Designing a minibinder against the acetolactate synthase small subunit

Target sequence: MRHIISLLLENQPGALSRVVGLFSQRGYNIESLTVSPTDDETLSRMNITTTSDEMQLEQIQKQLHKLIDVLKVQEVTEYEHIERELMMVKVKASGFARAEVKRTADIFRGQIVDVTASQYTVQLAGTSEKLDAFIQAISEVTEVVEVARSGVVGIARGERALKP

Starting binder: SRKRRRFFEIIEEAIDLYERFQREAAAKDGQTLSLSVRNDGDYAVTRITYPDGDVVFRITFRLS

Structure prediction before any mutation:
Amino acid sequence: MRHIISLLLENQPGALSRVVGLFSQRGYNIESLTVSPTDDETLSRMNITTTSDEMQLEQIQKQLHKLIDVLKVQEVTEYEHIERELMMVKVKASGFARAEVKRTADIFRGQIVDVTASQYTVQLAGTSEKLDAFIQAISEVTEVVEVARSGVVGIARGERALKP
Amino acid sequence: SRKRRRFFEIIEEAIDLYERFQREAAAKDGQTLSLSVRNDGDYAVTRITYPDGDVVFRITFRLS
């Protein structure tokens, strides 16, 4: 089952590698990894998407808490949460395809963020399933030139927060 | 497996690059960068971006 684990880390040399090393050494899966700043310049938020069973997940969380750089660990998928992934898709958009690309982007509530004579770039944010569905839909209309995806970021709903 | 080890090697290289670009961005104008690494089954996609989404670095490696 897919899990999203969010970490709050100190910005120390080697901190990210120690987290990743834990996964590597123990044979745990990483499907995606994101790192982004927090409002505290000394702290970073890391999101790891992994496929694991409940026993592996419990062990992952316990091991992460033991790392000197890790302040907090939250298995986000345990809670009601929001997850999003950003995608930018460059597609051919000339002739008849130009209108169809716009229509498809509008249906998925995506935004055209770049326009040339022959190509559109569509920005879309959503669940991984929504992004996959967009790629499938747009591929039936025109040629996909380039896809860039960020990986998943997750956050718990409500008052629960990943804070020091 | 070979694909798993290759993906972890790519993550480690991405982290090294991220830390270097992050030091440069912090020194230049105090900006904090974001990193993403994604396993797409056949490919590993790494991105390092500014807060406004501008790409500092992007690379795609084949895993198989």

Nothing here is measured in a lab: every structure and every effect comes from computational prediction.

Round 1. R4M and F7M leave predicted binding about the same. In the binder's helix, Arg4 hydrogen-bonds to the backbone of target Gly27 and Tyr28, whereas Met4 lies against Gly27 and Asn29. Phe7 rests on target Ile30, which Met7 only grazes. Neither original contact seems essential, and the starting design remains the reference.

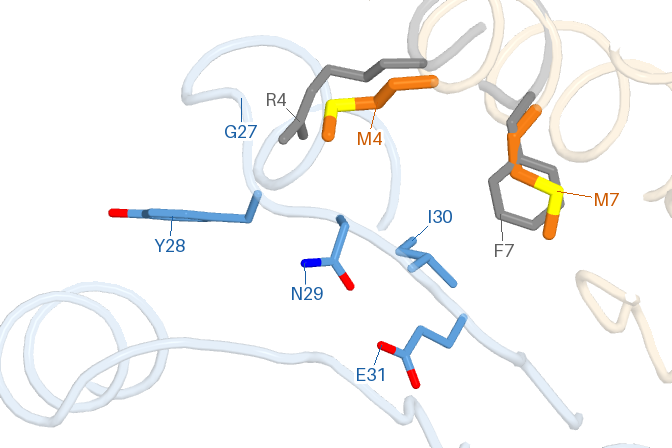
R4M and F7M beside target Gly27 to Glu31, with old side chains gray, new ones orange and target residues blue. Only one of the repeated predictions is pictured each time, with dashes for its possible hydrogen bonds; the description keeps to bonds found in a majority of the models.

Round 2. I11V and I15F are predicted to impair binding. Shortening helix residue Ile11 keeps target Val20 but loses Ile30. Phe15 adds target Ser17 and Leu33 to the Leu16 and Val20 contacts of Ile15. The wider reach may not repay the lost hydrophobic packing, or the ring may fit poorly.

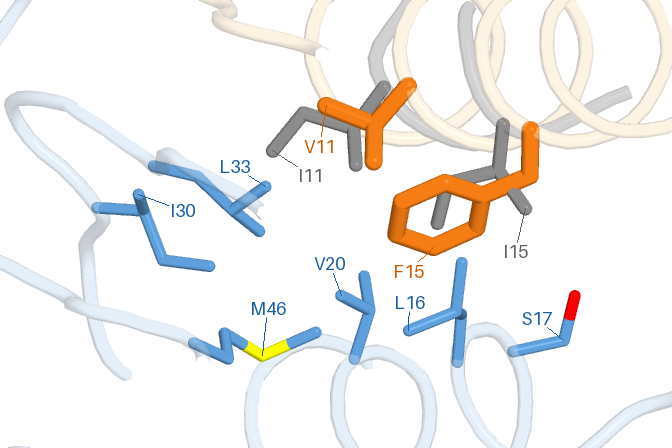
I11V and I15F with target Leu16, Ser17, Val20, Ile30 and Leu33.

Round 3. With R4I, F8K, L33F and S36N, the modelled interface deteriorates sharply, leaving no reliable placement for the binder. Its Phe8 normally covers target Val20, Phe23, Ser24 and Ile30, a largely nonpolar patch ill suited to lysine's charge. That is a plausible cause, though the other substitutions may contribute.

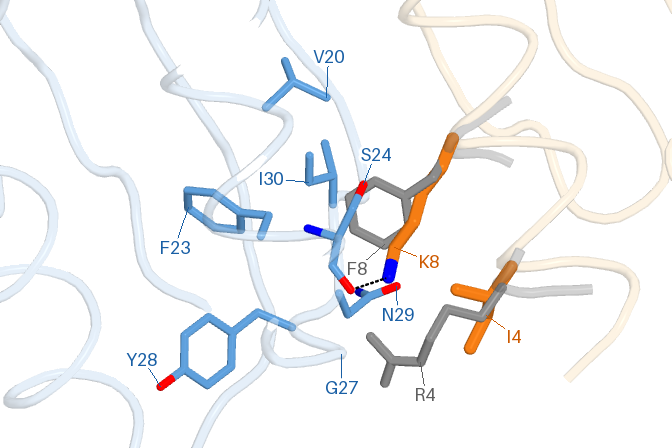
F8K and R4I near target Val20, Phe23, Ser24, Gly27 and Ile30.

Round 4. Y18V and L35Q come out far behind in the prediction, with no dependable bound structure. In the reference, helix residue Tyr18 touches target Leu16 and Val35, while Leu35 in the binder's first strand packs against that same valine and pairs with its backbone. A shorter side chain and a polar one probably weaken this hydrophobic cluster.

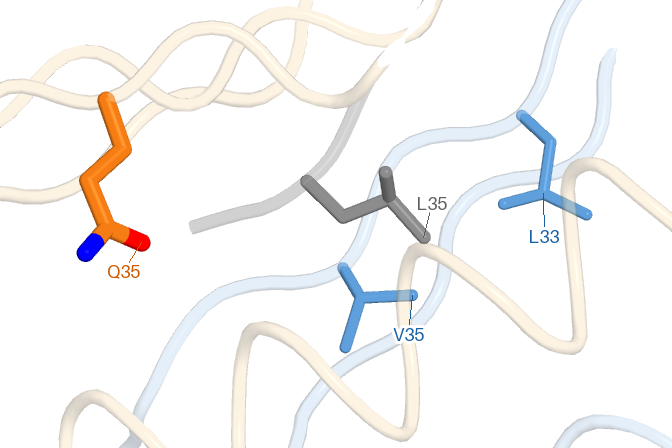
L35Q, overlaid on the reference pose, with target Leu33 and Val35.

Round 5. I11K and L33F are predicted to impair binding severely, and the binder's position becomes uncertain. Lysine puts a charge where Ile11 meets target Val20 and Ile30. This seems a likelier cause than changing binder Leu33, a loop residue that only brushes target Pro37, but L33F is never tested alone.

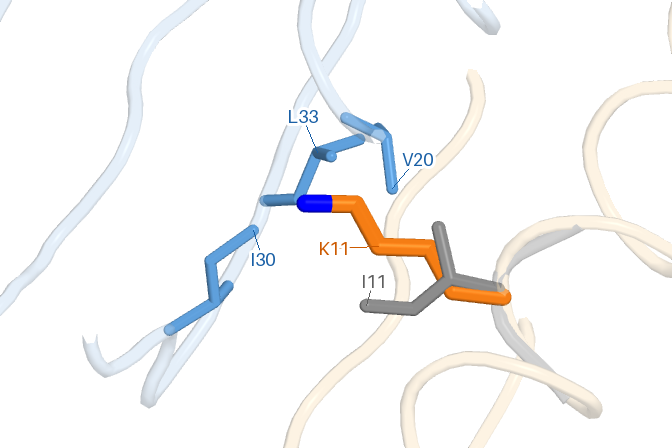
I11K, overlaid on the reference pose, with target Val20, Ile30 and Leu33.

Round 6. The modelled interface improves with E12F and A26K. Binder Glu12 gives up a hydrogen bond to target Ser17, and Phe12 spreads across Ser17, Val20, Gly21 and Ser24, where small side chains leave room for a ring. At the helix's far end, Lys26 forms a salt bridge with target Glu41 that alanine cannot make. Either could explain the gain, and both enter the reference.

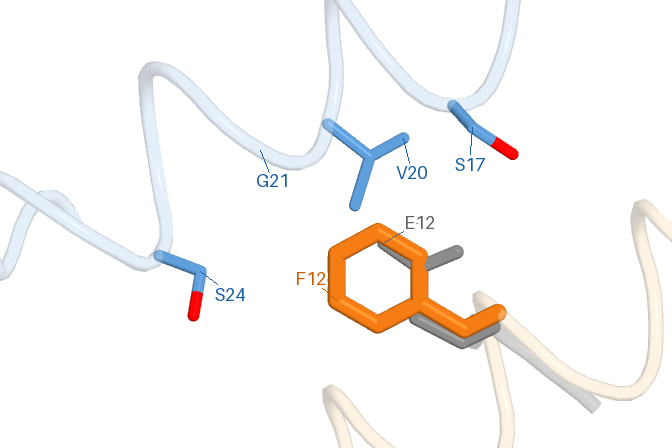
E12F against target Ser17, Val20, Gly21 and Ser24.

Round 7. R4E and D40E make no appreciable difference to the prediction and are not kept. Binder Arg4 loses its hydrogen bond to target Gly27, and neither new glutamate holds a steady contact. Position 4 appears to tolerate even charge reversal.

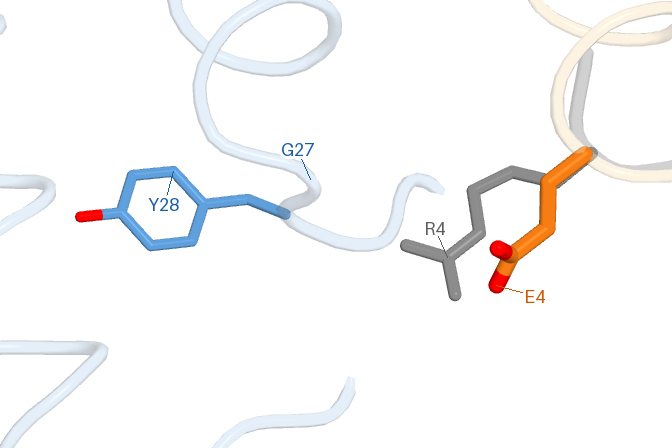
R4E near target Gly27 and Tyr28.

Round 8. Predicted binding holds level with R4M, F21L, L33P and S36A, so the reference stands. Binder positions 4 and 36 lose their hydrogen bonds to target Gly27 and Ser150, while binder Glu19 gains one to the backbone of target Gly14. Position 21 stays clear of the target, and Pro33 only skims target Pro37. The lost bonds may be minor or offset by the new one.

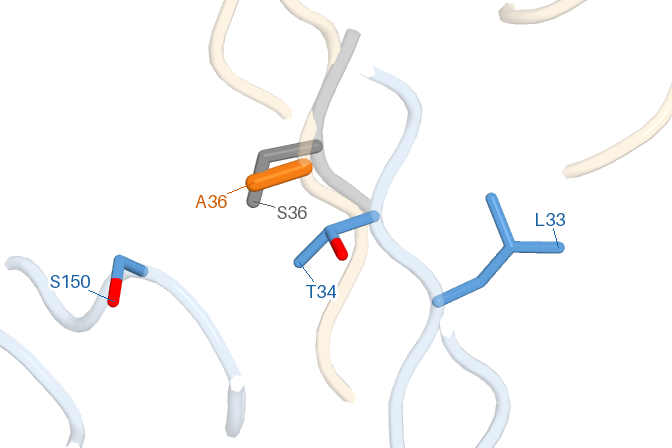
S36A with target Leu33, Thr34 and Ser150.

Round 9. F8W, D16S, L35P and R38I come out far behind, with no convincing predicted complex. Proline lacks the backbone NH used in strand pairing, so it probably disrupts binder position 35's link to target Val35. Isoleucine also cannot reproduce Arg38's salt bridge to target Glu85, and tryptophan may crowd the Phe8 site. Binder Asp16 has no steady contact to lose.

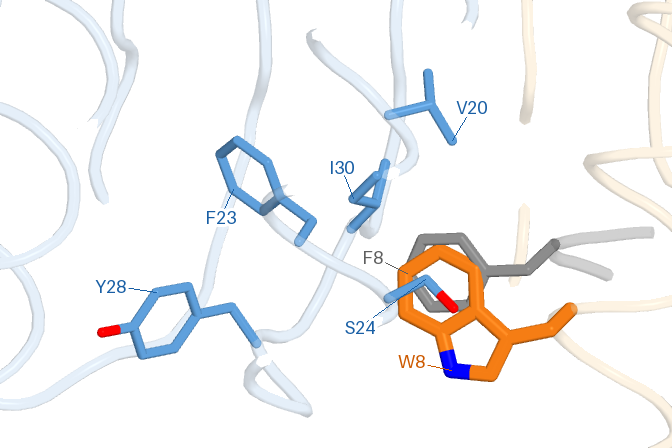
F8W among target Val20, Phe23, Ser24, Tyr28 and Ile30.

Round 10. The modelled interface deteriorates greatly with L35Y and S36D. Binder Tyr35 keeps the backbone bond to target Val35 but packs on target Leu33 instead, and binder Tyr18 also loses Val35. Asp36 touches target Thr34 and Ser150 without serine's hydrogen bond. Since that bond is dispensable in round 8, disturbed packing around Val35 or the added charge is the likelier cause.

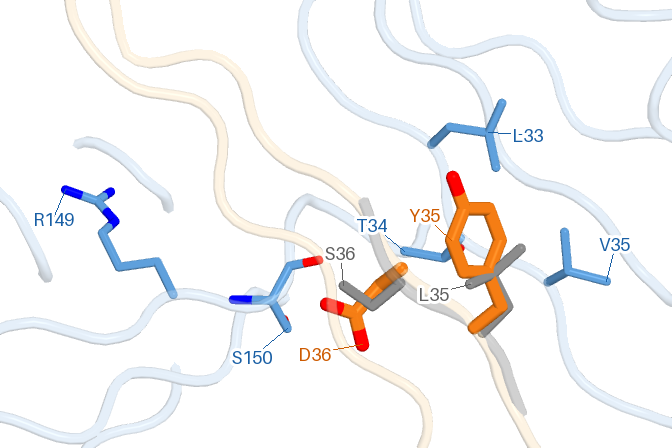
L35Y and S36D along target Leu33, Thr34, Val35, Arg149 and Ser150.

Round 11. I15Y and K26Y are predicted to impair binding heavily, and no trustworthy pose emerges. Tyrosine may be too bulky where binder Ile15 meets target Leu16 and Val20. The Lys26 salt bridge to target Glu41 is removed too, so the cause stays unresolved.

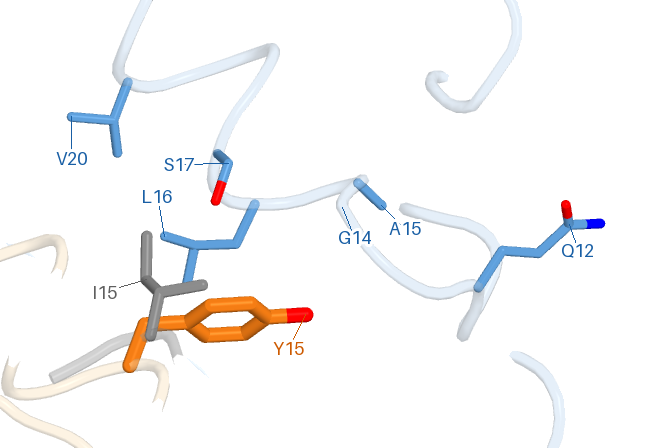
I15Y near target Gly14, Leu16, Ser17 and Val20.

Round 12. R38K, V45T, Y50D and R62P come out ahead in the prediction and are all carried forward. On the binder's first strand, Lys38 keeps the salt bridge to target Glu85 and stays close to the like-charged Arg149, but loses Ser32. Binder Phe7 gains contact with target Glu31. The other three positions have no steady target contact before or after, and the contacts offer no clear explanation.

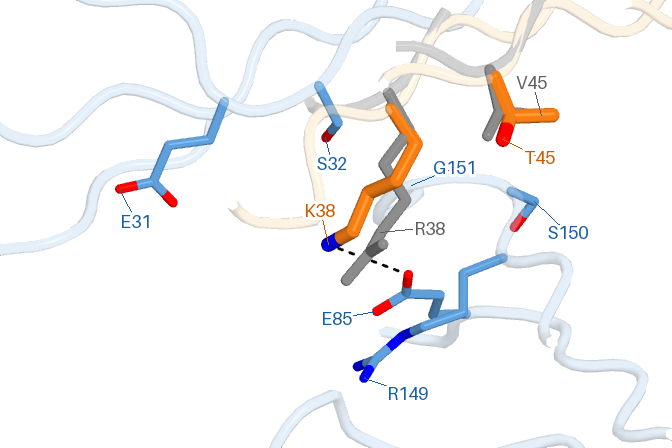
R38K and V45T near target Ser32, Glu85, Arg149, Ser150 and Gly151.

Round 13. D40M and R47A are predicted to improve binding, and both join the reference. In a binder loop, Asp40 has no steady contact, whereas Met40 packs against target Arg149, perhaps along its nonpolar stem. Ala47 drops a faint contact with target Ala148. Binder Lys38 now also packs on target Ser32, Glu85 and Gly151, while binder Ser36 loses its hydrogen bond. Closer packing here may explain the pair's gain.

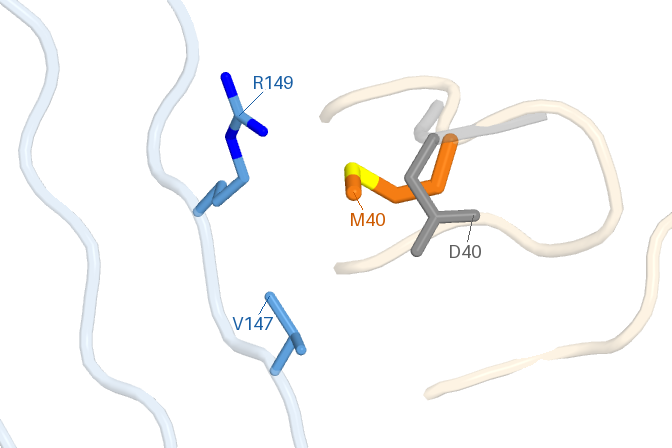
D40M beside target Val147 and Arg149.

Round 14. The prediction is essentially unchanged by F8Y and T32Y. Binder Tyr8 retains phenylalanine's packing and adds hydrogen bonds to the backbone of target Phe23 and Tyr28. In a binder loop, Tyr32 keeps target Pro37 and hydrogen-bonds to Glu41. The new bonds may merely replace bonds to water, and neither substitution is kept.

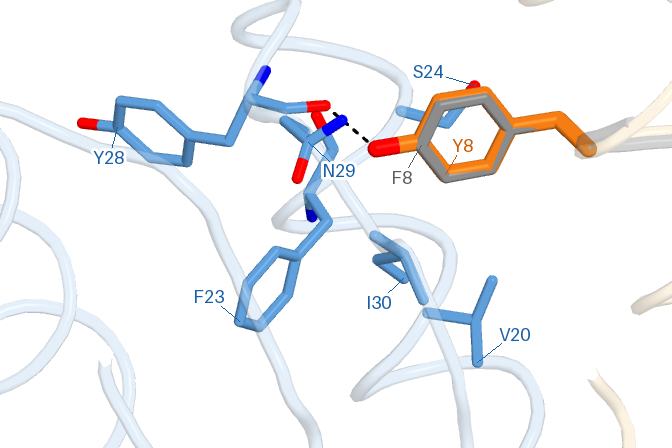
F8Y among target Val20, Phe23, Ser24, Tyr28 and Ile30.

Round 15. With F12G, I15Y, T32M and R58N, the modelled interface deteriorates badly. On the binder's helix, Gly12 loses all the ring's contacts, Tyr15 keeps target Leu16 but not Val20, and Tyr18 loses Leu16 and Val35. Binder Asn58 forfeits the salt bridge to target Glu146, while Met32 still touches Pro37. The helix seems to loosen, although no single substitution can be blamed.

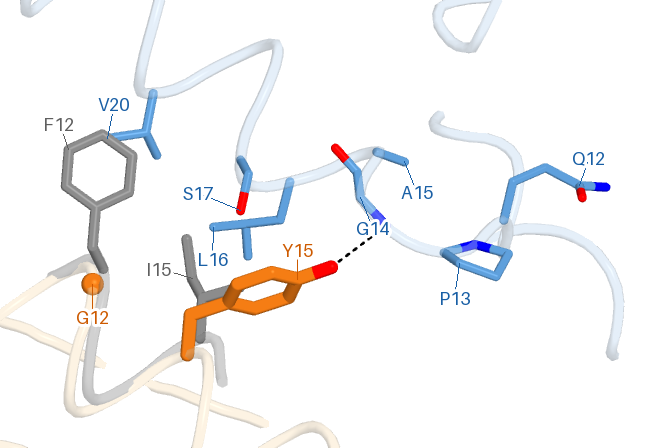
F12G and I15Y near target Gly14, Leu16, Ser17 and Val20.

Round 16. S36A and V55P have no clear predicted effect, and the reference stays. Binder Ala36 packs against target Ser150 just as serine does, suggesting the hydroxyl is unnecessary. Loop position 55 has no steady target contact either way.

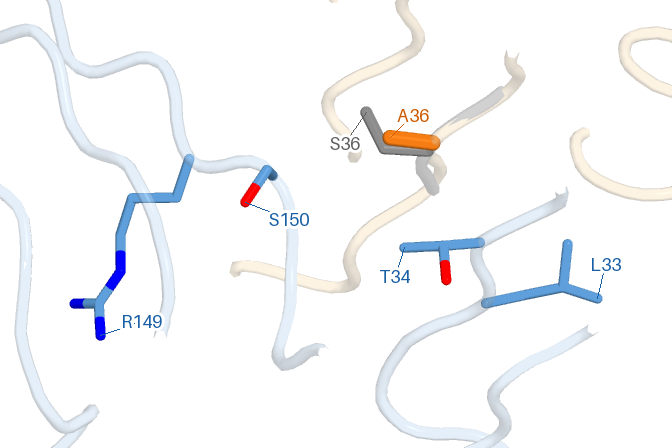
S36A near target Leu33, Thr34, Arg149 and Ser150.

Round 17. R4T and V37Y fall far behind in the prediction. Binder Thr4 loses the bond to target Gly27, and Tyr37 preserves backbone pairing with target Leu33. Binder Phe7 loses target Glu31, and Lys38 loses Ser32 and Gly151. Because position 4 tolerates methionine and glutamate, the bulky tyrosine is the likelier cause, perhaps by displacing its neighbours.

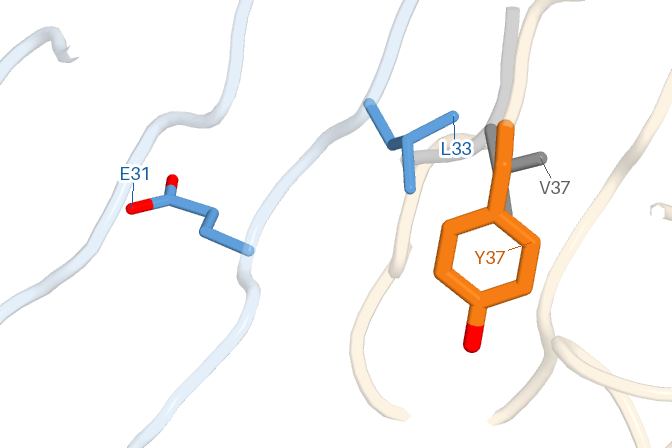
V37Y with target Glu31 and Leu33.

The best design is the reference from round 13, carrying E12F, A26K, R38K, D40M, V45T, R47A, Y50D and R62P. It comes out far ahead of the start, with a confidently predicted interface. In this final model, binder Thr45 hydrogen-bonds to the backbone of target Arg149, and the Lys26 salt bridge is no longer seen.

Final binder: SRKRRRFFEIIFEAIDLYERFQREAKAKDGQTLSLSVKNMGDYATTAITDPDGDVVFRITFPLS

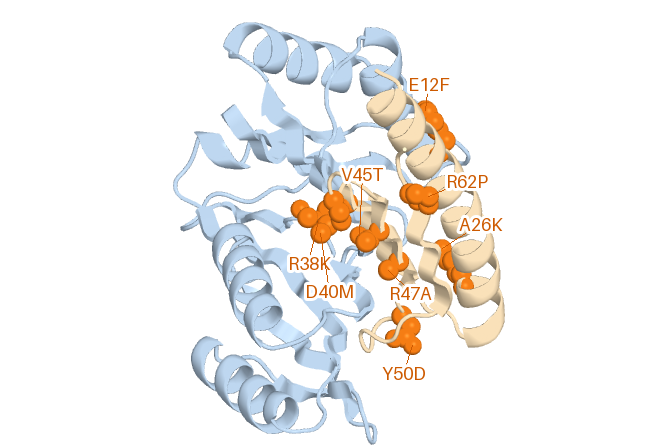
The final complex, with the target pale blue, the binder pale orange and side chains that differ from the start as orange spheres.

The predictions favor a hydrophobic binder helix over target Leu16, Val20, Phe23 and Ile30, with phenylalanine or tyrosine at binder position 8, isoleucine at 11 and 15, phenylalanine at 12 and tyrosine at 18. Beside it, binder Leu35, Val37 and Asn39 pair through their backbones with target Val35, Leu33 and Glu31. The favored design also has a small residue at 36, Lys38 facing target Glu85, Met40 on Arg149 and Arg58 facing Glu146, while position 4 is permissive. Although every substitution is tested in combination, the predictions argue against lysine at binder positions 8 or 11, glycine at 12, aromatic rings at 15, 35 or 37, and glutamine or proline at 35.